The target is the nucleoside diphosphate kinase regulator from Pseudomonadota.

Target sequence: MKPSIVVSWLDLERLERILDRLPAAQANARDALLSELERAEMVEPWDMPPDVVTMNSRVRFRFAGSDEDVTMTLSYPKDMKDSGEQLSVLTPVGTALLGLRVGASITWQRPGGGTFEATVLDIDYQPERAGELHR

Starting minibinder: SEEEDEGETEEDKKIRKIFEEVLKYLLKKNPKLLEYHSERYLFNLFKNLVKKRPEDLEKPTRAFIELVKLLVN

Modelled complex:
């Protein structure tokens, strides 16, 4: 099941630049994210609802069947650090989270088989809500 | 026994030992895992999860294993 997603024109522009430069070895990740972006509702950054997962948002989510909350910042690949606090948008879970609202769930097929379900619980920081539109 | 005032604490050493066993298991399942993510990143992700629930390491360890499956394509 694919819930509606919302993406800003600013995030789309930056994501497309990054995706254009991805090596062939990452073609599956590129295609998965492009497919999500092609179906997204596009908005201006100042019209972004405050409860939508956007690039650089700090998101708390939980897998079905788990009582562990996971909090991660959804990041561009080139901005990833080793702190363990960031999640690349090119990972399966990162692609699944982009554009979701708080309370939404997504089911995603794992690359090695099987599925997962995750629910967005909260957004601790959203650049658009904070007025911090970084490149 | 001394205070770990500039290095790893005793808790951090325990966490690292558990992480090393978990990483060994994950590498058996996906030998290319470290081509996608550095060991330092994975260790810090693991540590962040286990420190939220230091009295029960089994639950955050299971959550880490499931999350790692969703970090590779």
């Amino acid at each position: 099941m694919k819930p509606s997603i919302v993406v800003s024109w600013l995030d789309l522009e930056r994501l497309e630049r990054i995706l254009d430069r991805l090596p062939a070895a990452q073609a599956n990740a590129r295609d998965a994210l492009l497919s999500e972006l092609e179906r997204a509702e596009m908005v201006e950054p100042w019209d972004m609802p405050p409860d939508v997962v956007t690039m650089n948002s700090r998101v708390r989510f939980r897998f079905a069947g788990s009582d562990e909350d996971v909090t991660m910042t959804l990041s561009y690949p080139k901005d990833m650090k080793d702190s363990g606090e960031q999640l690349s948008v090119l990972t399966p879970v990162g692609t699944a989270l982009l554009g979701l609202r708080v309370g939404a769930s997504i089911t995603w097929q794992r690359p090695g088989g099987g599925t997962f379900e995750a629910t967005v619980l909260d957004i601790d920081y959203q650049p658009e809500r904070a007025g911090e539109l970084h490149r | 026994s001394e205070e770990e005032d500039e290095g790893e604490t005793e808790e951090d050493k325990k966490i690292r030992k558990i992480f090393e066993e978990v990483l060994k298991y994950l590498l058996k399942k996906n030998p290319k895992l470290l081509e996608y993510h550095s060991e330092r990143y994975l260790f810090n992700l693991f540590k962040n999860l286990v420190k939220k629930r230091p009295e029960d390491l089994e639950k955050p360890t299971r959550a880490f294993i499931e999350l790692v499956k969703l970090l590779v394509n």

All structures and binding outcomes here are computed predictions, not laboratory measurements.

## Candidate 1

Mutating the binder from L to Y at position 49 and L to F at position 70 scores far below the starting design, our first template. Binder L70 lies against target F63, V93, R110 and F116, with a backbone hydrogen bond to V93. Phenylalanine loses both V93 interactions, and the binder shifts. The ring may fit poorly, though binder Y49, which only grazes the target, could also contribute.

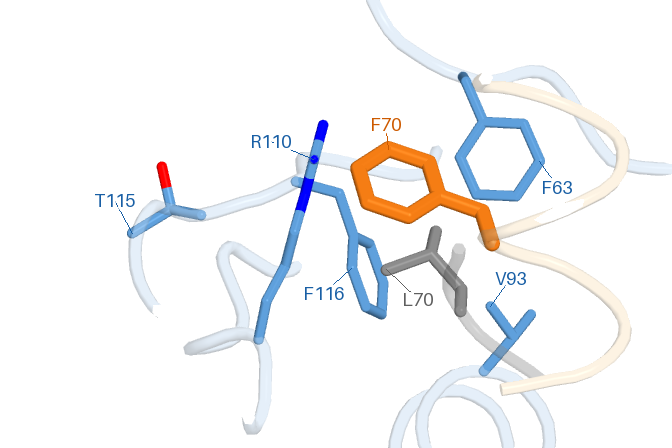
L to F at position 70 (old side chain gray, new orange) beside target F63, V93, R110 and F116 (blue). In every panel, a dashed line is a polar contact in that particular model; the text counts only contacts that most of the models share.

## Candidate 2

R to L at position 53 with L to F at position 71 also lands far below the template. Binder R53 forms salt bridges with target D67 and E68, while binder L71 rests on target T91. The candidate cannot be placed reliably; losing the charge pairing is one plausible cause.

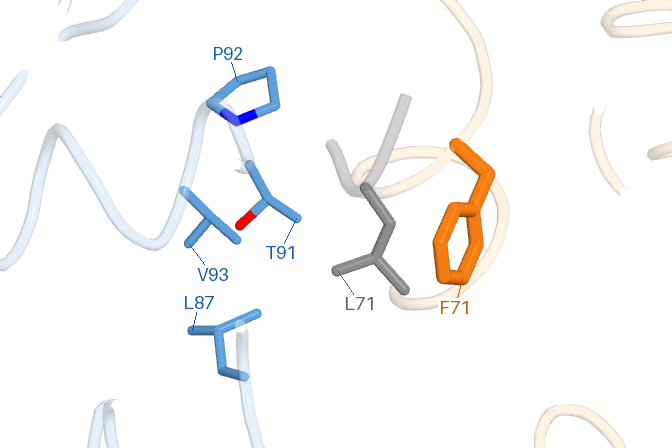
L to F at position 71, overlaid on the template pose near target T91 and P92.

## Candidate 3

With R to Y at position 40 and E to L at position 66, the design scores far below the template. Binder R40 touches target D82, and binder E66 pairs with target R110. Leucine cannot form that salt bridge, but no dependable structure emerges to show the new contacts.

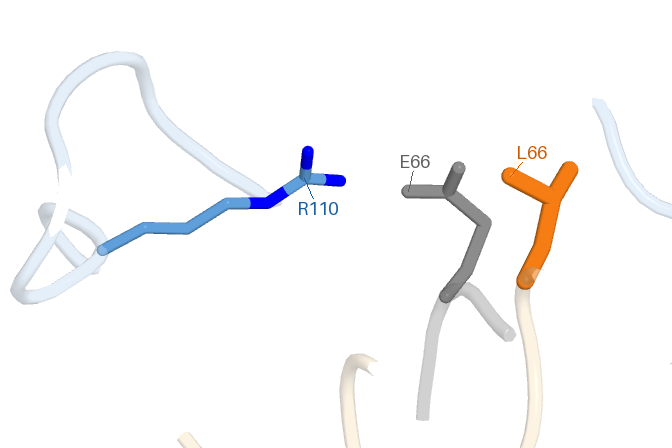
E to L at position 66, overlaid on the template pose near target R110.

## Candidate 4

A to L at position 63 plus K to S at position 69 scores above the template. Binder A63 reaches only target E68, whereas leucine also meets the hydrophobic target residues F63 and V70. Nearby on binder helix 3, serine removes a positive charge close to target R110 and touches target F116. Fuller packing, less repulsion or both may explain the gain. This candidate becomes the template.

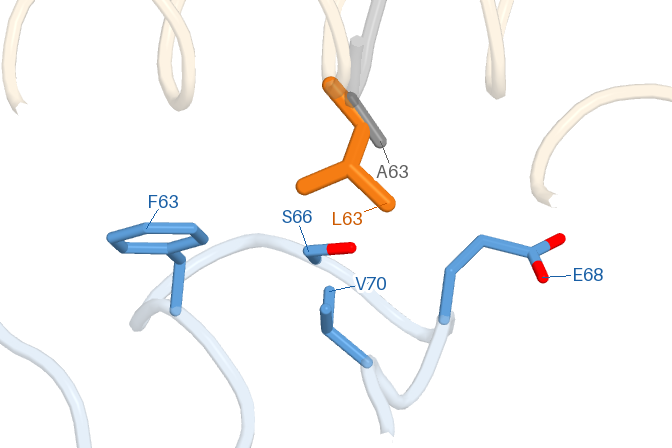
A to L at position 63 beside target F63, E68 and V70.

## Candidate 5

Combining N to T at position 30 with E to L at position 66 puts the design far below the new template. Binder N30 sits in a loop without lasting target contact, while E66 engages target R110 and F116. The candidate's placement is uncertain, and suspicion falls again on the missing carboxylate.

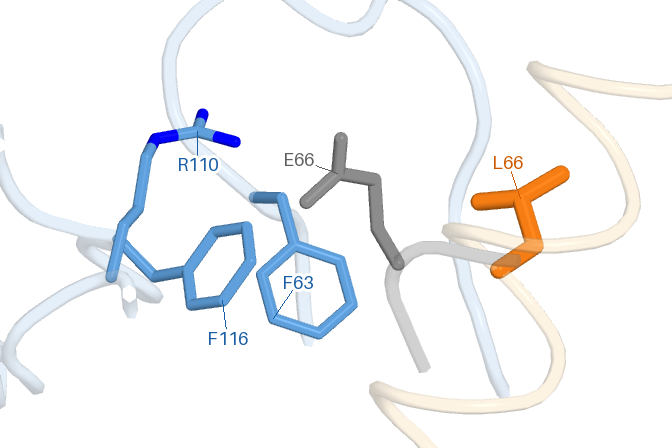
E to L at position 66, overlaid on the template pose near target F63, R110 and F116.

## Candidate 6

L to K at position 23 accompanies E to L at position 66, and the result is far below the template. Binder L23, in helix 1, lies outside the interface, though a charge there might disturb the fold. Leucine at 66 has now left the pose unresolved with three different partners, making it the likely common cause.

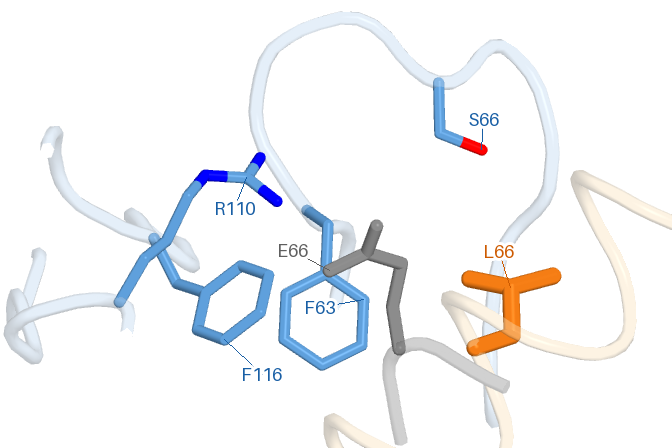
E to L at position 66, overlaid on the template pose near target S66, R110 and F116.

## Candidate 7

This candidate carries N to V at position 44, K to L at position 52, E to D at position 66 and V to N at position 72, and scores far below the template. Binder N44 and K52 hydrogen-bond to the target backbone at D82 and D69, respectively, which hydrophobic side chains cannot do. That may be why the binder docks differently, with its L52 on target F116. Binder D66 still pairs with target R110, and position 72 still skims target P92.

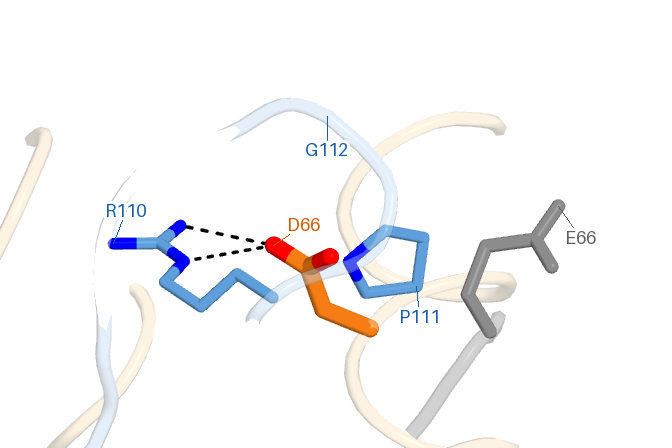
E to D at position 66 near target R110 and P111, with the template overlaid on the new pose.

## Candidate 8

L to Y at position 45 and L to W at position 63 together fall far below the template. Binder L45 nestles against target M72 and G84, and binder L63 against target F63, E68 and V70. Large rings may crowd these sites, although there is no trustworthy pose to confirm it.

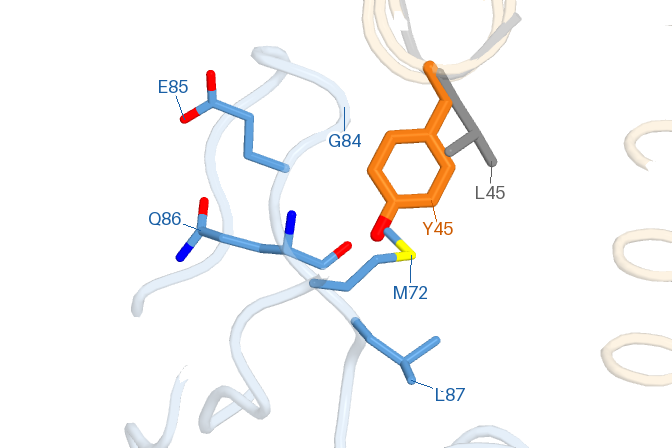
L to Y at position 45, overlaid on the template pose near target M72 and G84.

## Candidate 9

After K to V at position 59 and E to D at position 66, the design scores below the template. Valine gives up the salt bridge to target D67, while aspartate keeps contact with target R110 and F116. Binder L63 and L70 both leave target F63, and a new salt bridge from binder R40 to target D82 apparently does not compensate.

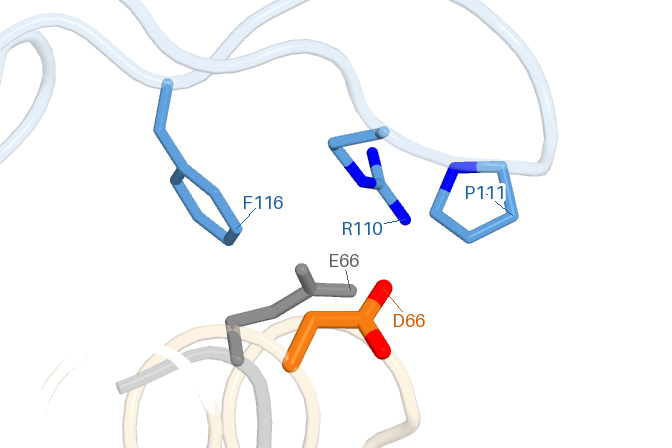
E to D at position 66 near target R110 and F116, with the template overlaid on the new pose.

## Candidate 10

Y to W at position 41 with N to R at position 44 scores far below the template. Tryptophan keeps the contacts with target M80, D82 and G84 and adds M72, but loses tyrosine's hydrogen bond to the target Q86 backbone. Arginine stays on target S83 but loses the bond to the D82 backbone. This stretch seems to reward well-placed hydrogen bonds over bulk.

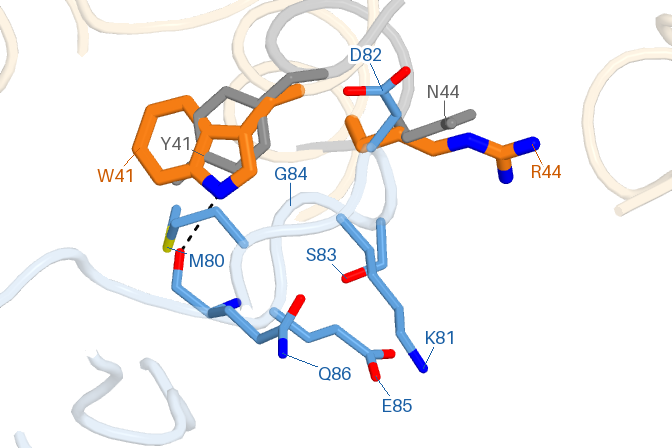
Y to W at position 41 and N to R at position 44 beside target M80 through Q86.

## Candidate 11

Pairing L to F at position 63 with L to W at position 71 drops the design far below the template. Binder position 71 moves from target T91 into a hydrophobic patch including target F63, V70, M72 and L87. Binder position 63 leaves that patch for target R110 and F116, and binder R53 loses its salt bridges. The added packing appears to displace useful contacts.

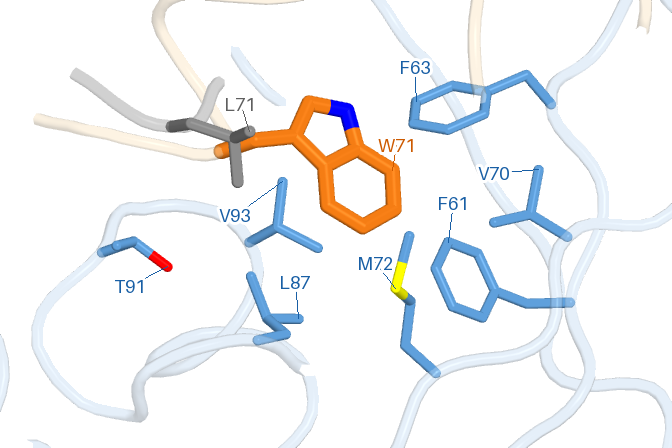
L to W at position 71 among target F61, F63, V70, M72, L87 and V93.

## Candidate 12

The mutations are Y to L at position 41, R to Q at position 53, L to V at position 70 and N to D at position 73; the candidate scores far below the template. Binder L41 retains only target D82, and binder Q53 replaces salt bridges with a hydrogen bond to target E68. Binder V70 preserves most of leucine's contacts and D73 remains peripheral, so the first two mutations are the likelier causes.

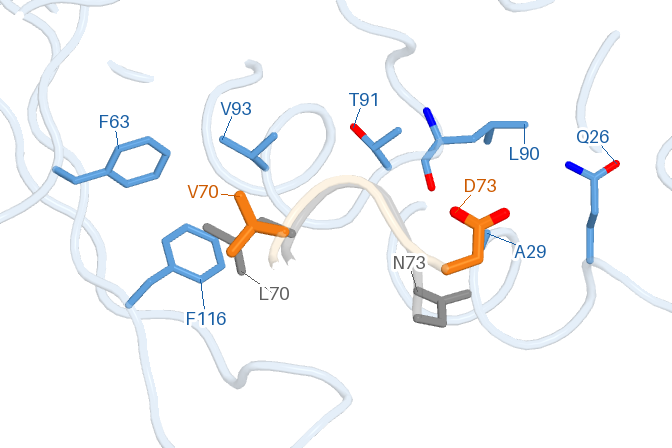
L to V at position 70 and N to D at position 73 near target A29, F63, V93 and F116.

## Candidate 13

L to R at position 45 plus N to D at position 48 comes in far below the template. Binder L45 contacts target M72, and binder N48 hydrogen-bonds to the backbone of target S83 and G84. No clear pose results, but arginine would bring charge to a nonpolar contact, and aspartate lacks asparagine's hydrogen-bond donor.

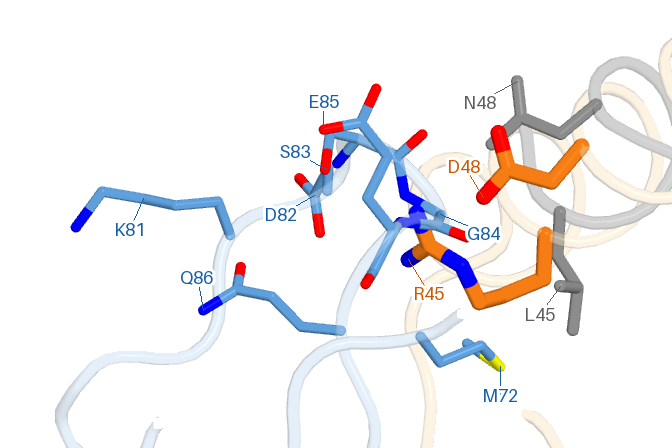
L to R at position 45 and N to D at position 48, overlaid on the template pose near target M72, S83 and G84.

## Candidate 14

With R to K at position 40 and E to M at position 66, the candidate ends far below the template. Lysine conserves the charge beside target D82, whereas methionine cannot form a salt bridge with target R110. The pose is too uncertain to reveal new contacts.

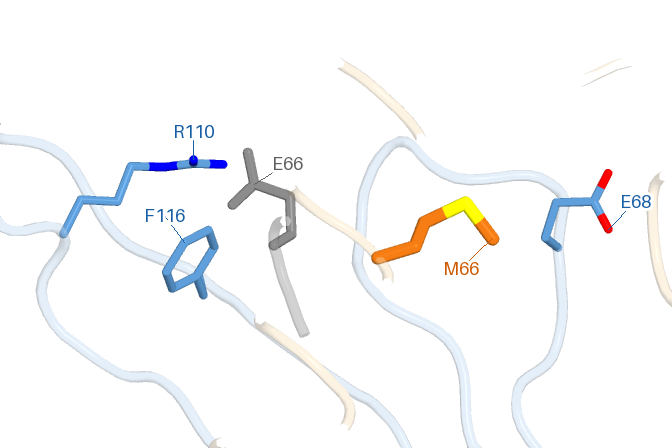
E to M at position 66, overlaid on the template pose near target R110 and F116.

## Candidate 15

N to Q at position 48 and E to Y at position 66 score below the template. Glutamine keeps the bonds to target S83 and G84. Tyrosine trades the salt bridge with target R110 for a hydrogen bond to the Q109 backbone and contact with P111. The binder shifts and its R53 and K59 lose their salt bridges, which probably outweighs these gains.

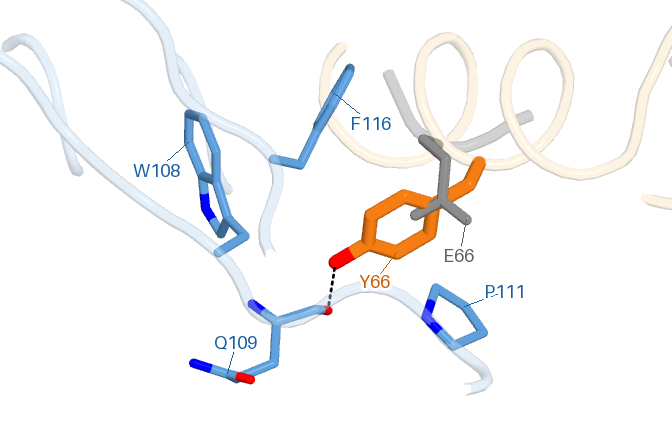
E to Y at position 66 near target Q109, P111 and F116, with the template overlaid on the new pose.

## Candidate 16

G to N at position 7 with R to K at position 40 scores above the template, and both are carried forward. Binder position 7 stays off the interface, and lysine touches target D82 as arginine does, so contacts do not explain the gain. Since lysine is tolerated here, methionine was probably the problem in candidate 14.

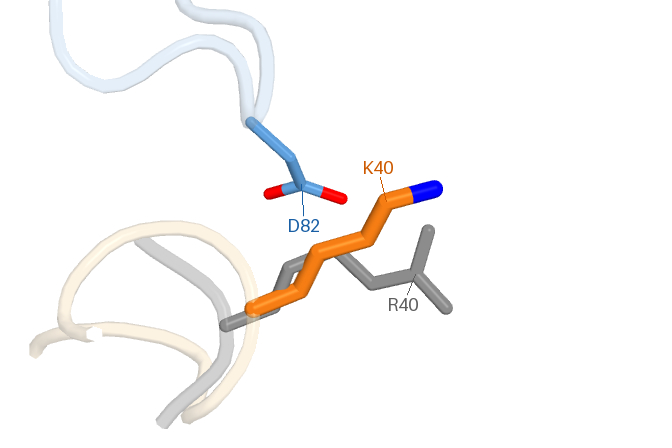
R to K at position 40 beside target D82.

## Candidate 17

Together, S to H at position 38, K to N at position 59, E to W at position 66 and L to I at position 70 score far below the template. Histidine keeps the hydrogen bond to target D82, and isoleucine remains on target F63, V93 and F116. Binder positions 59 and 66 lose their salt bridges to target D67 and R110, a loss that tryptophan's contact with target F63 and F116 seemingly cannot repay.

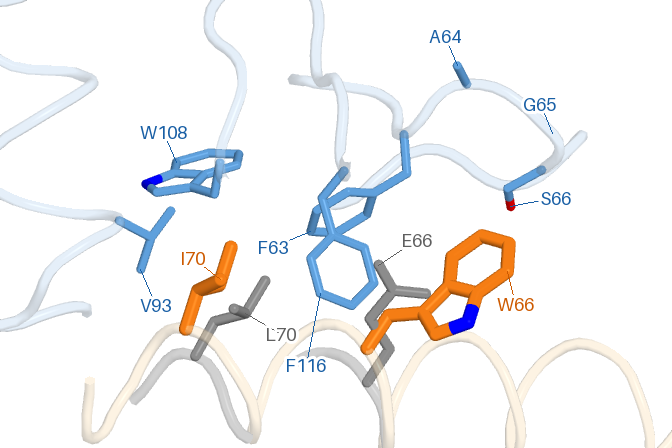
L to I at position 70 and E to W at position 66 near target F63, V93 and F116.

## Candidate 18

E to D at position 39, D to S at position 56, R to K at position 62 and V to A at position 68 lift the design above the template, and all are kept. None of these positions holds a target contact before or after. Elsewhere, binder Y36 now meets target Q26, and binder N73 meets target A29 and P92, suggesting an indirect effect that cannot be assigned to one mutation.

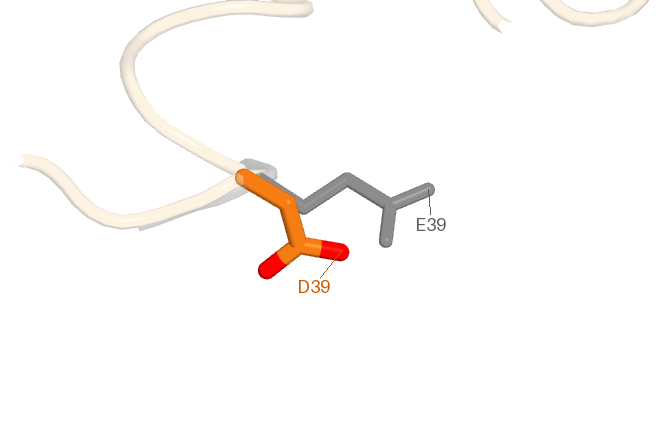
E to D at position 39, with no target residue close enough to draw.

## What the predictions favor

Candidate 18, which inherits the mutations of candidates 4 and 16, is the best design. It scores far above the start, with a confidently predicted interface.

Final sequence: SEEEDENETEEDKKIRKIFEEVLKYLLKKNPKLLEYHSDKYLFNLFKNLVKKRPESLEKPTKLFIELASLLVN

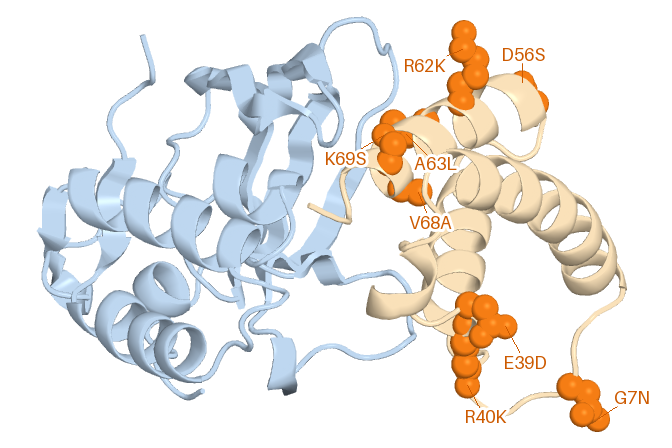
The final complex, with the target pale blue, the binder pale orange and side chains changed from the start as orange spheres.

Because every candidate combines mutations, preferences at single positions are inferences. Around binder helix 2, the predictions favor hydrogen-bonding side chains at S38, Y41, N44 and N48, facing target D82 through Q86. Binder K40 sits beside target D82, and nonpolar binder L45 covers target M72.

The target's acidic D67 to D69 loop suits the binder's positive K52, R53 and K59, while target R110 suits glutamate at binder position 66. Leucines at binder positions 63, 67, 70 and 71 cover the surface formed by target F63, V70, T91, V93 and F116, and the best design has a small neutral residue at 69.

The predictions argue against enlarging the interface leucines into aromatics, sacrificing hydrogen bonds to the target backbone, or trading salt bridges for bulk. Most consistently, every candidate that replaces binder E66 scores below its template.